Mutating a nanobody against Spirosoma XisI

The target was the XisI protein from Spirosoma: MDTVSHYRQLIRHQLTEYASYSVGQPVRDDVVFDSDRDRYMLVSMGWDGLKHIVQPIIRIDIIDEKVWVQEDNTDRSVTDALVAAGIPKQAIVLGFHPEHLRQHTGYAVS

The starting binder was this nanobody: QVQLVESGGALVQPGGSLRLSCAASGFLVSEFSVRWYRQAPGKEREWVAGMRPRGNSTSYEDSVKGRFTISRDDARNTVYLQMNSLKPEDTAVYYCNVKDYEDYWGQGTQVTVSS

In silico complex, binder last:
Amino acid sequence: MDTVSHYRQLIRHQLTEYASYSVGQPVRDDVVFDSDRDRYMLVSMGWDGLKHIVQPIIRIDIIDEKVWVQEDNTDRSVTDALVAAGIPKQAIVLGFHPEHLRQHTGYAVS
Amino acid sequence: QVQLVESGGALVQPGGSLRLSCAASGFLVSEFSVRWYRQAPGKEREWVAGMRPRGNSTSYEDSVKGRFTISRDDARNTVYLQMNSLKPEDTAVYYCNVKDYEDYWGQGTQVTVSS
């Protein structure tokens, strides 16, 4: 399995694990995977009383063989989970930071 | 300018309780995930508890589950960590962090559990 194919497998696994924590709840987490374009999302969906919830929680892209964490609105960081699963910090970009702030994180700048 | 200020750390006896505060400015705590971390001397920083933007969506590290409770006061723009049944292994500097602005770490607040 090549490196990028391995990243896809790890990303899908992690987002599926996050989604499993809300099974059976009226506001649930749902995954949306586009493997052709390497766009992976976890979205909260449902009704809280009369309020319709549609909220991105995680957005991960693969761009130029690097894992871009574009959104991480989780209670426990998905970035930490990706590192623990074996994606090196040098392959991860914290895309939710502007570029000039990425230099101090230990992750890739771009 | 986004700022997070931790307070409430103290020396307590085993079995005691503390409430830590994380006062936020420059953003609304109701709109972003807020997480508590801790770092003991010579150890890496570890996640303790977190709260998603939708309020009551919270989770905890296994070793603190049932003893620690994260909460927030939207009117004061402050996040809390209520720590009960404290143990010597809870001794650490505690930090709060918000990921959607800057992944900055403040000075933290020292919690020491010692008999």
């Amino acid at each position: 399995m090549d490196t990028v194919s391995h990243y896809r497998q790890l990303i899908r696994h992690q987002l599926t694990e996050y989604a499993s924590y809300s099974v059976g709840q009226p506001v649930r987490d749902d995954v949306v995977f586009d493997s052709d374009r390497d766009r992976y999302m976890l979205v909260s969906m449902g009704w809280d009383g009369l309020k319709h919830i549609v909220q991105p929680i995680i957005r991960i892209d693969i761009i130029d063989e690097k894992v871009w964490v574009q959104e991480d609105n989780t209670d426990r960081s998905v970035t930490d989970a990706l590192v623990a699963a074996g994606i090196p910090k040098q392959a991860i970009v914290l895309g939710f930071h502007p570029e000039h702030l990425r230099q101090h994180t230990g992750y890739a700048v771009s | 300018q986004v700022q997070l200020v931790e307070s409430g750390g103290a020396l307590v006896q085993p079995g005691g309780s503390l409430r830590l505060s994380c006062a936020a400015s420059g953003f609304l705590v109701s709109e972003f995930s807020v997480r508590w971390y801790r770092q003991a001397p010579g150890k890496e920083r570890e996640w303790v508890a977190g709260m998603r933007p939708r309020g009551n969506s919270t989770s905890y590290e296994d070793s603190v589950k049932g003893r620690f409770t994260i909460s927030r006061d939207d009117a004061r723009n402050t996040v809390y960590l209520q720590m009960n049944s404290l143990k010597p292994e809870d001794t650490a500097v505690y930090y709060c962090n918000v990921k959607d602005y800057e992944d900055y770490w403040g000075q933290g607040t020292q919690v020491t559990v010692s008999s």

The site centred on the target's loop from Asn73 to Ser77, with acidic Asp29, Glu71 and Asp72 on nearby strands. All three binder CDRs reached it, as did framework Trp47. Residues were numbered sequentially along each chain, without an antibody scheme. Every structure and effect on binding was computed, not measured. Each mutant was built on, and compared with, the best design so far, called the reference.

1. In Phe32Leu/Gly50Gln/Pro53Phe, the original phenylalanine had grazed target Asn73, the proline had rested against it, and the glycine had skirted Asp75. This mutant was predicted to be a far weaker binder. It could not be placed reliably, perhaps because the enlarged side chains crowded the target loop.

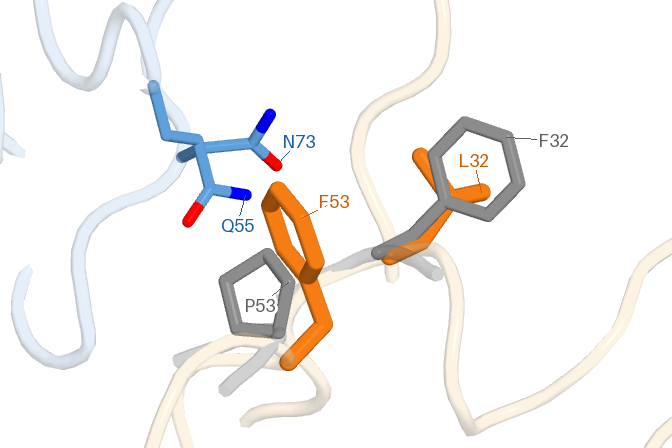
Pro53Phe and Phe32Leu overlaid on the earlier pose near target Gln55 and Asn73, with old side chains gray, new ones orange and target residues blue. Only one of the repeated predictions is pictured each time, with dashes for its possible hydrogen bonds; a bond that most other predictions lack is treated as absent in the text.

2. Ser33Asn/Arg54Gln/Thr58Lys replaced a serine whose backbone hydrogen-bonded to target Asn73, an arginine lying against Ile53, and a threonine brushing Asp75. The mutations made the nanobody a much poorer binder in the prediction. No dependable pose emerged; asparagine may have been too large at 33.

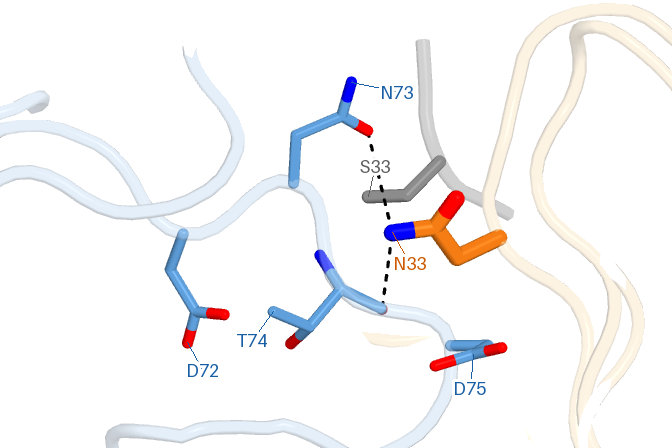
Ser33Asn beside target Asp72 to Asp75.

3. Next came Met51Lys/Lys99Phe. The methionine had hardly met target Asp75, while the lysine had formed a salt bridge with Glu71. The predicted hold was neither tighter nor looser, and the reference stayed. Binder Phe99 lay against target Glu71, Asp72, Asn73 and Phe96, so surface contact may have replaced charge pairing.

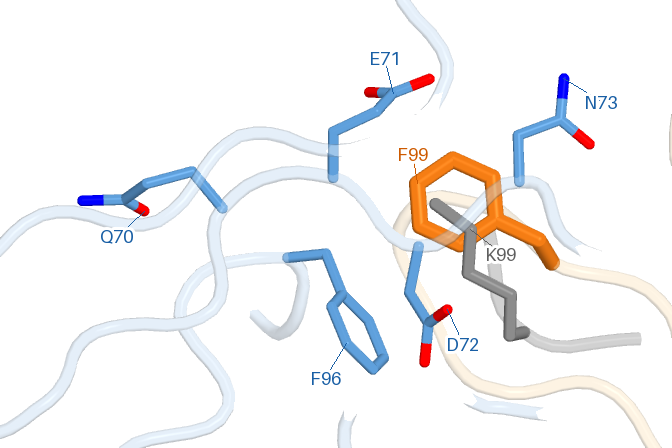
Lys99Phe among target Glu71, Asp72, Asn73 and Phe96.

4. Ser33Ala/Ser57Arg changed the serine against target Asn73 and Thr74, and another just within reach of Asp75. The mutant was predicted to bind more strongly and became the reference. Binder Ala33 kept the backbone hydrogen bond, which needed no hydroxyl. Binder Arg57 reached target Tyr21 and paired with Asp29, a plausible source of the gain, though it was not tested alone.

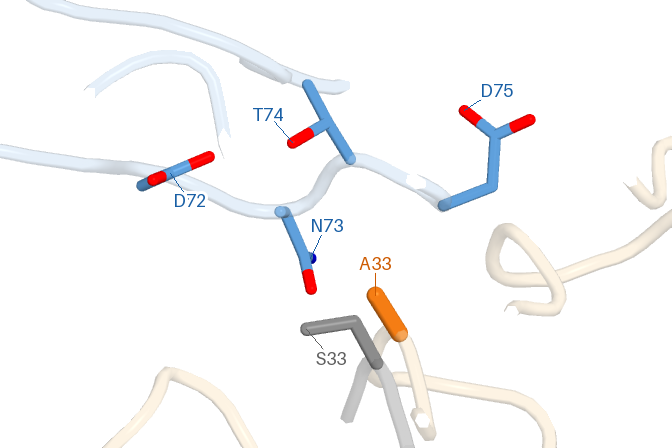
Ser33Ala beside target Asn73 and Thr74.

5. Gly50Ala/Arg57Ser added a methyl group near target Asp75 and removed the arginine paired with Asp29. The result was a far poorer predicted binder, with no trustworthy pose. Since the starting design had managed with Ser57, suspicion also fell on binder position 50, which may have lacked room for a side chain.

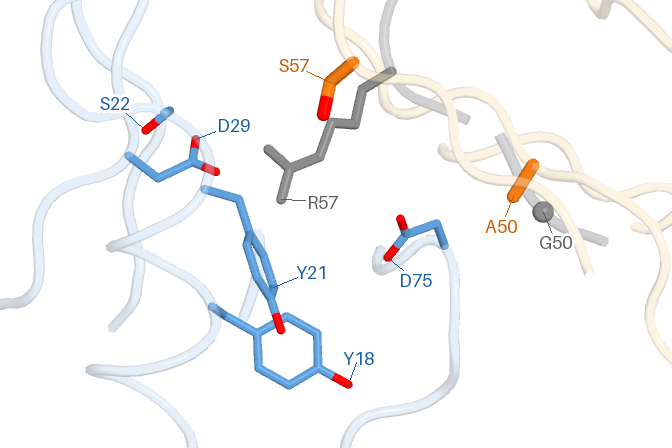
Arg57Ser and Gly50Ala near target Tyr21, Asp29 and Asp75.

6. In Arg35Asn/Arg52Glu/Ser59Lys, binder Arg35 had paired with target Asp72 and hydrogen-bonded to Thr74, Arg52 had paired with Asp29, and Ser59 had hydrogen-bonded to Asp75. The modelled hold became much looser, and the pose uncertain. Trading positive charges for neutral and negative ones probably suited this acidic surface badly.

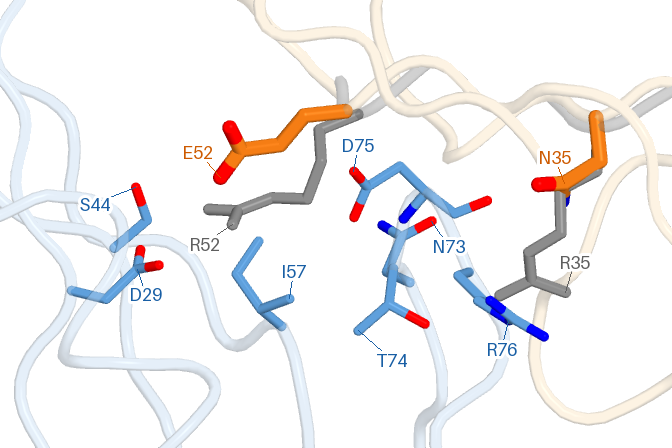
Arg35Asn and Arg52Glu overlaid on the earlier pose near target Asp29, Thr74 and Asp75.

7. Gly50Ser/Met51Phe/Ser59Phe altered residues around target Asp75, which only the original serine had hydrogen-bonded. This mutant was expected to bind far more weakly. No reliable complex formed, possibly because phenylalanine could not supply that bond and position 50 had again grown.

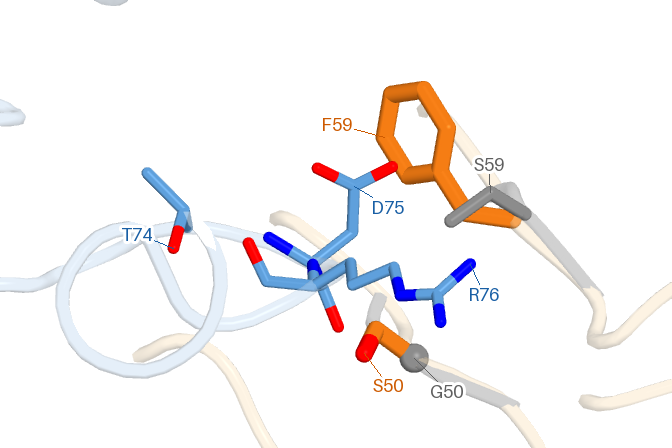
Ser59Phe and Gly50Ser overlaid on the earlier pose beside target Thr74, Asp75 and Arg76.

8. Phe32Gly/Arg35Asn/Tyr101Leu removed the arginine gripping target Asp72 and Thr74, along with aromatics that grazed Asn73 and His97. The nanobody became a much poorer predicted binder and could not be positioned with confidence. The arginine's loss seemed the likeliest cause, although the aromatics may have supported the binder's own loops.

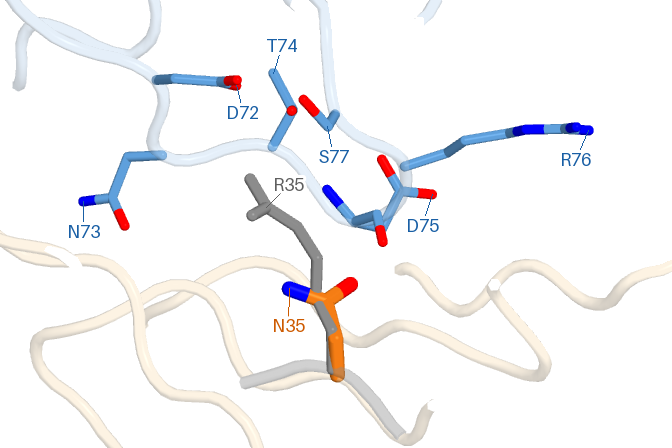
Arg35Asn overlaid on the earlier pose along target Asp72 to Ser77.

9. Arg35Asn/Arg52His replaced the arginines paired with target Asp72 and Asp29, respectively. The computed hold was far looser, with no credible pose. Both replacements were shorter and largely uncharged, so presumably neither could maintain its salt bridge.

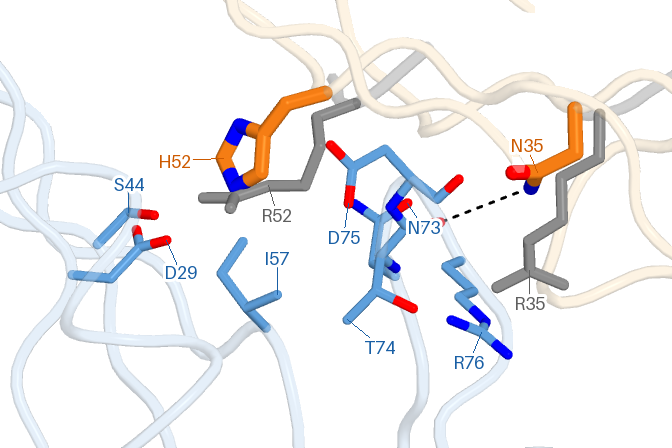
Arg52His and Arg35Asn near target Asp29, Ser44, Thr74 and Asp75.

10. Before Arg57Pro/Asp100Tyr, the arginine had met target Tyr21 and Asp29, and the aspartate's backbone had hydrogen-bonded to His97. The mutant was a weaker predicted binder. Neither new residue kept steady contact, and a salt bridge appearing between binder Arg54 and target Asp48 apparently did not compensate.

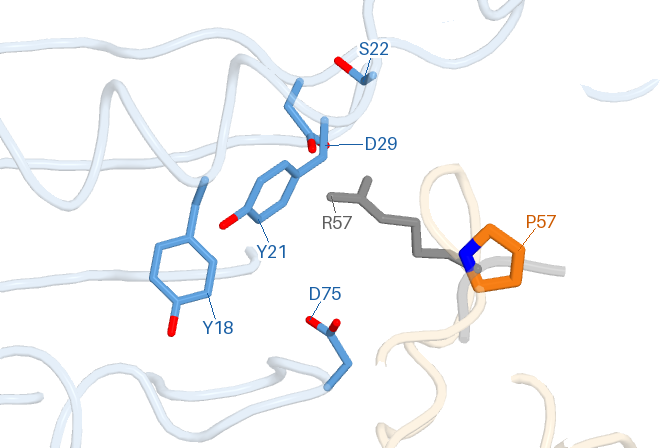
Arg57Pro near target Tyr21, Asp29 and Asp75.

11. Arg35Leu/Pro53Ile/Arg57His changed the binder's partners for target Asp72, Asn73 and Asp29, respectively. Predicted binding was much poorer. Binder Ile53 gained a backbone hydrogen bond with target Asn73, and His57 bonded to Asp75, but Leu35 only skimmed the loop. A hydrocarbon side chain could not reproduce arginine's polar network, which likely outweighed those gains.

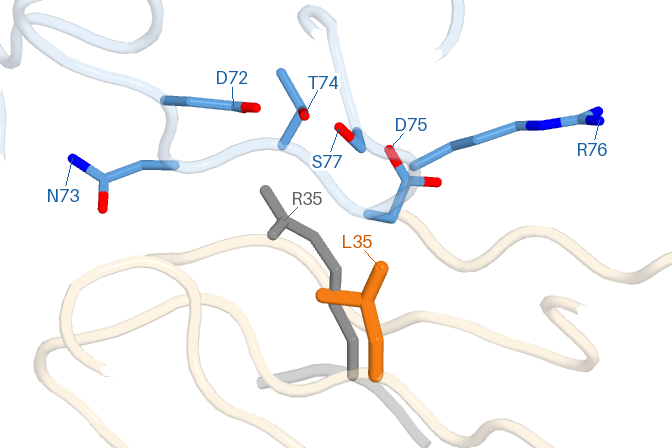
Arg35Leu along target Asp72 to Ser77.

12. In Arg54Asn/Asn56Leu, the original arginine had sat near the like charge of target Lys51, and the asparagine had made no lasting contact. The predicted hold tightened, and this became the reference. Binder Asn54 hydrogen-bonded to target Lys51, while Leu56 settled against Val27 and Asp48. Relieved repulsion and added hydrophobic contact could both have helped.

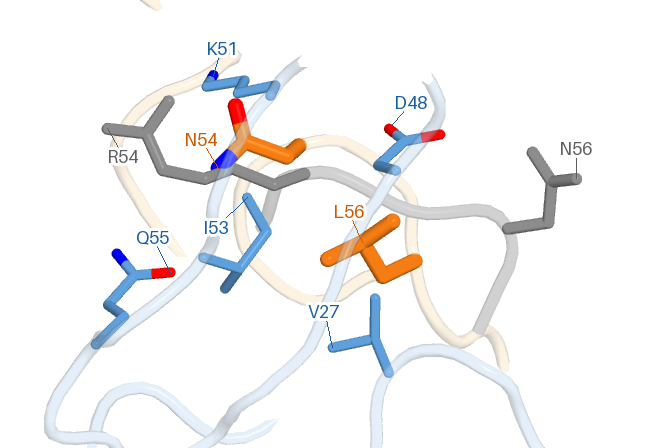
Arg54Asn and Asn56Leu near target Val27, Asp48 and Lys51.

13. Val29Ser/Glu31Asp/Glu102Tyr replaced a valine with no steady contact, a glutamate brushing target Gln55 and Asn73, and another brushing His97. This mutant was a stronger predicted binder and took over as reference. Binder Ser29 stayed unengaged, but Asp31's backbone hydrogen-bonded to target Gln55 and Asn73. Binder Tyr102 lay against target Ser77 and Phe96 and hydrogen-bonded to Asp80, its ring and hydroxyl seemingly suiting this mixed patch.

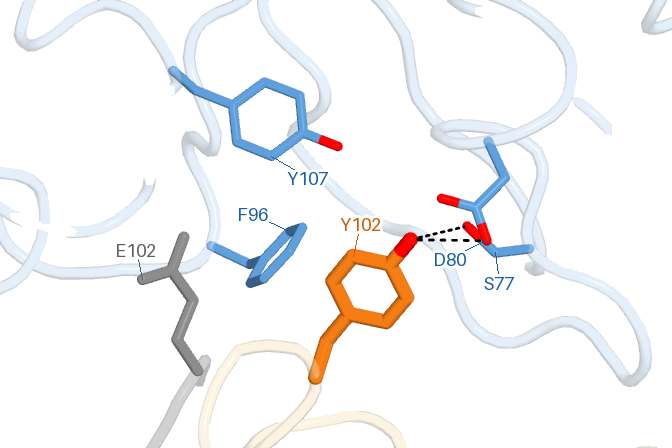
Glu102Tyr, with the old binder overlaid on the new pose, near target Ser77, Asp80 and Phe96.

14. Arg52Ile/Asp100Ser removed an arginine bonded to target Asp29 and Ser44, and an aspartate now only grazing His97. It made a far poorer binder in the prediction. Binder Ile52 still touched target Thr74 and Asp75, and Ser100 met Phe96, but the arginine's polar bonds vanished, as did Tyr102's bond to target Asp80. Filling position 52 with a nonpolar group apparently was not enough.

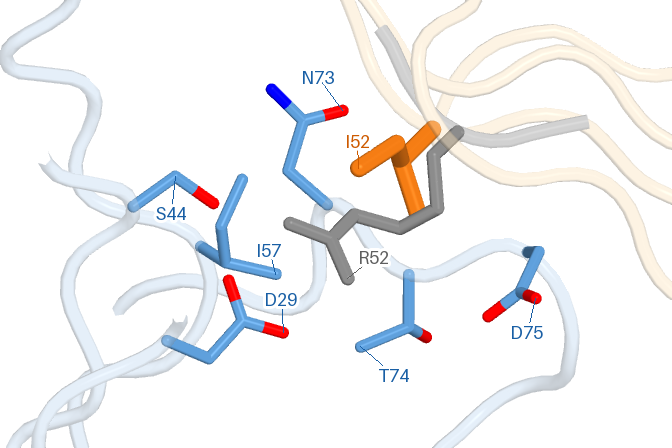
Arg52Ile among target Asp29, Ser44, Thr74 and Asp75.

15. Arg35His/Leu56Tyr exchanged the arginine anchored at target Asp72 and the leucine against Val27. The expected hold loosened greatly. Binder Tyr56 kept target Val27 and added a hydrogen bond to Ser44. Binder His35 still bonded to the target's Thr74 backbone but lost Asp72, and binder Lys99 lost its salt bridge too. Histidine probably lacked the necessary reach and charge.

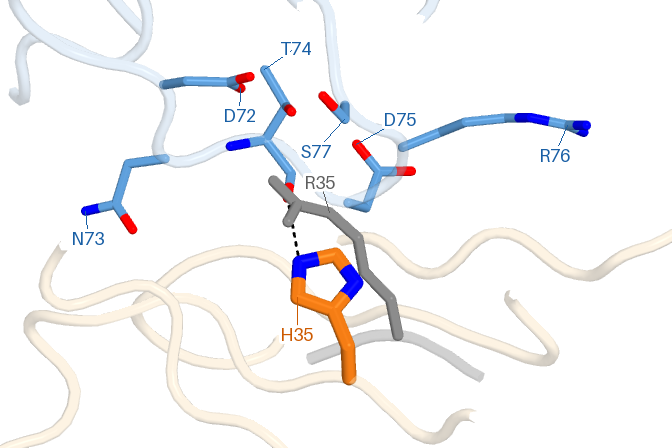
Arg35His along target Asp72 to Ser77.

16. In Arg52Asn/Leu56His/Arg57Asn, both arginines had paired with target Asp29, the second also with Asp75, and the leucine had touched Val27. The mutant was predicted to be a much weaker binder. Binder His56 retained target Val27, Asn52 bonded to the Asp75 backbone, and Asn57 scarcely made contact. Leaving target Asp29 without either partner was the likely cost.

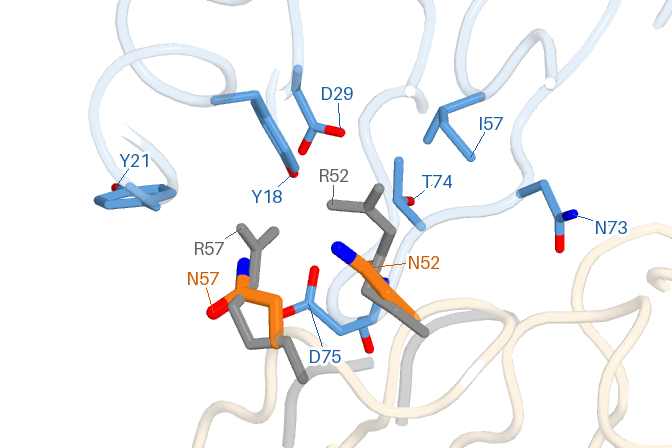
Arg52Asn and Arg57Asn near target Asp29, Thr74 and Asp75.

17. Before Asp31Ser/Phe32Leu/Pro53Ser, the aspartate's backbone had bonded to target Gln55 and Asn73, the phenylalanine had grazed Asn73, and the proline had nestled against both and Ile57. The mutations made a poorer predicted binder. Binder Ser31 and Leu32 preserved the old contacts, while Ser53 traded its snug fit for a hydrogen bond to target Gln55. That trade may have hurt, as may binder Tyr102's loss of target Ser77 and Phe96.

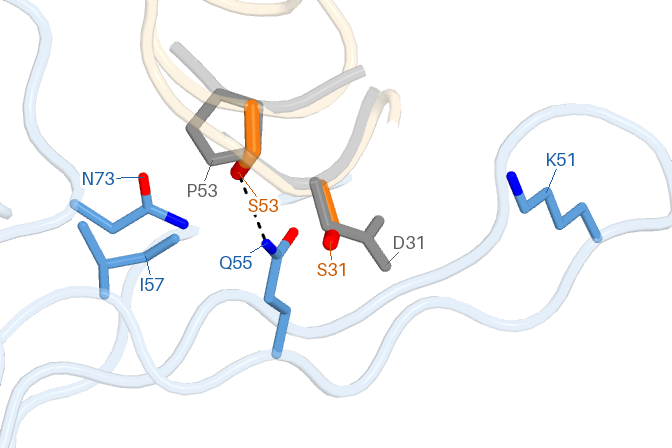
Pro53Ser and Asp31Ser near target Gln55, Ile57 and Asn73.

18. Leu56Ile/Arg57Ile replaced the leucine on target Val27 and the arginine bridging Asp29 and Asp75. The modelled hold was looser. Binder Ile56 kept target Val27, but Ile57 made only glancing contacts. The missing charge was a probable cause, perhaps softened by a new salt bridge from binder Arg52 to target Asp75.

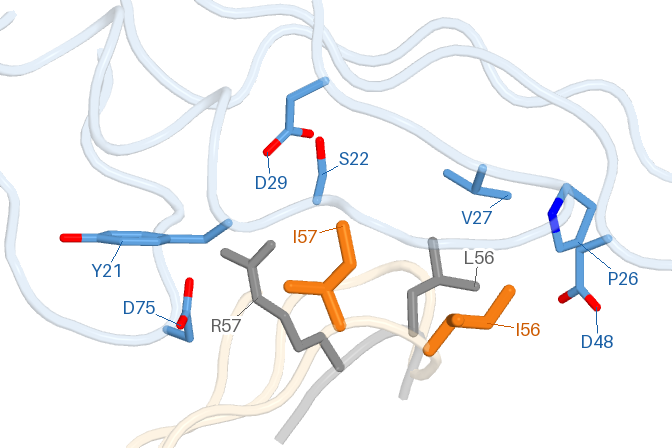
Arg57Ile and Leu56Ile near target Val27, Asp29 and Asp75.

19. Asp100Asn/Tyr102Arg changed the aspartate near target His97 and the tyrosine against Ser77, Asp80 and Phe96. The mutant was an equally effective predicted binder, so the reference stayed. Binder Asn100 hydrogen-bonded to target Glu71 and the Asp72 backbone, while Arg102 paired with Asp80 and touched Leu94. These contacts may have balanced the loss of the ring.

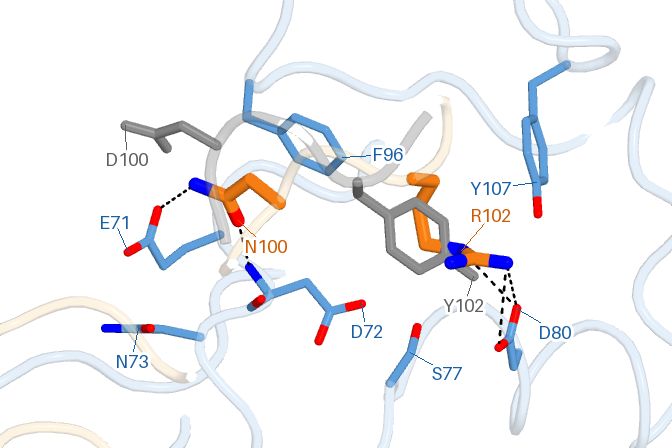
Tyr102Arg and Asp100Asn near target Glu71, Asp72, Asp80 and Phe96.

The best design was mutant 13, carrying Val29Ser/Glu31Asp/Ser33Ala/Arg54Asn/Asn56Leu/Ser57Arg/Glu102Tyr. Its interface was confidently modelled, and its predicted binding far surpassed the start.

Its sequence was: QVQLVESGGALVQPGGSLRLSCAASGFLSSDFAVRWYRQAPGKEREWVAGMRPNGLRTSYEDSVKGRFTISRDDARNTVYLQMNSLKPEDTAVYYCNVKDYYDYWGQGTQVTVSS

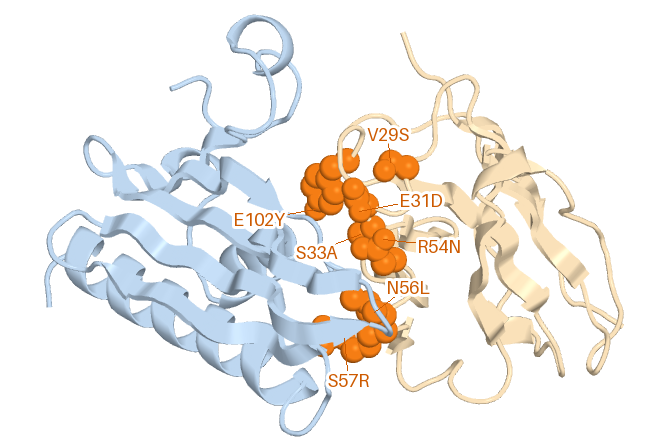
The final complex, with the target pale blue, the binder pale orange and side chains differing from the start as orange spheres.

What did this target want? Above all, the predictions favored long, positive side chains facing its aspartates: binder Arg35 for target Asp72 and the adjoining loop, Arg52 for Asp29 and Ser44, and Arg57 for Asp29 and Asp75. Every mutant lacking Arg35 or Arg52 fared far worse, though each carried other mutations too. Close to the loop, the predictions favored compact binder residues: Ala33, Gly50, Pro53 and the hydrogen-bonding Ser59.

At the edges, they favored neutral, polar Asn54 facing target Lys51, hydrophobic Leu56 on target Val27, and Tyr102 reaching target Asp80, with arginine there comparable alongside Asn100. The changes to avoid were shortening or neutralizing the central arginines, adding bulk beside the loop, and placing positive charge next to target Lys51.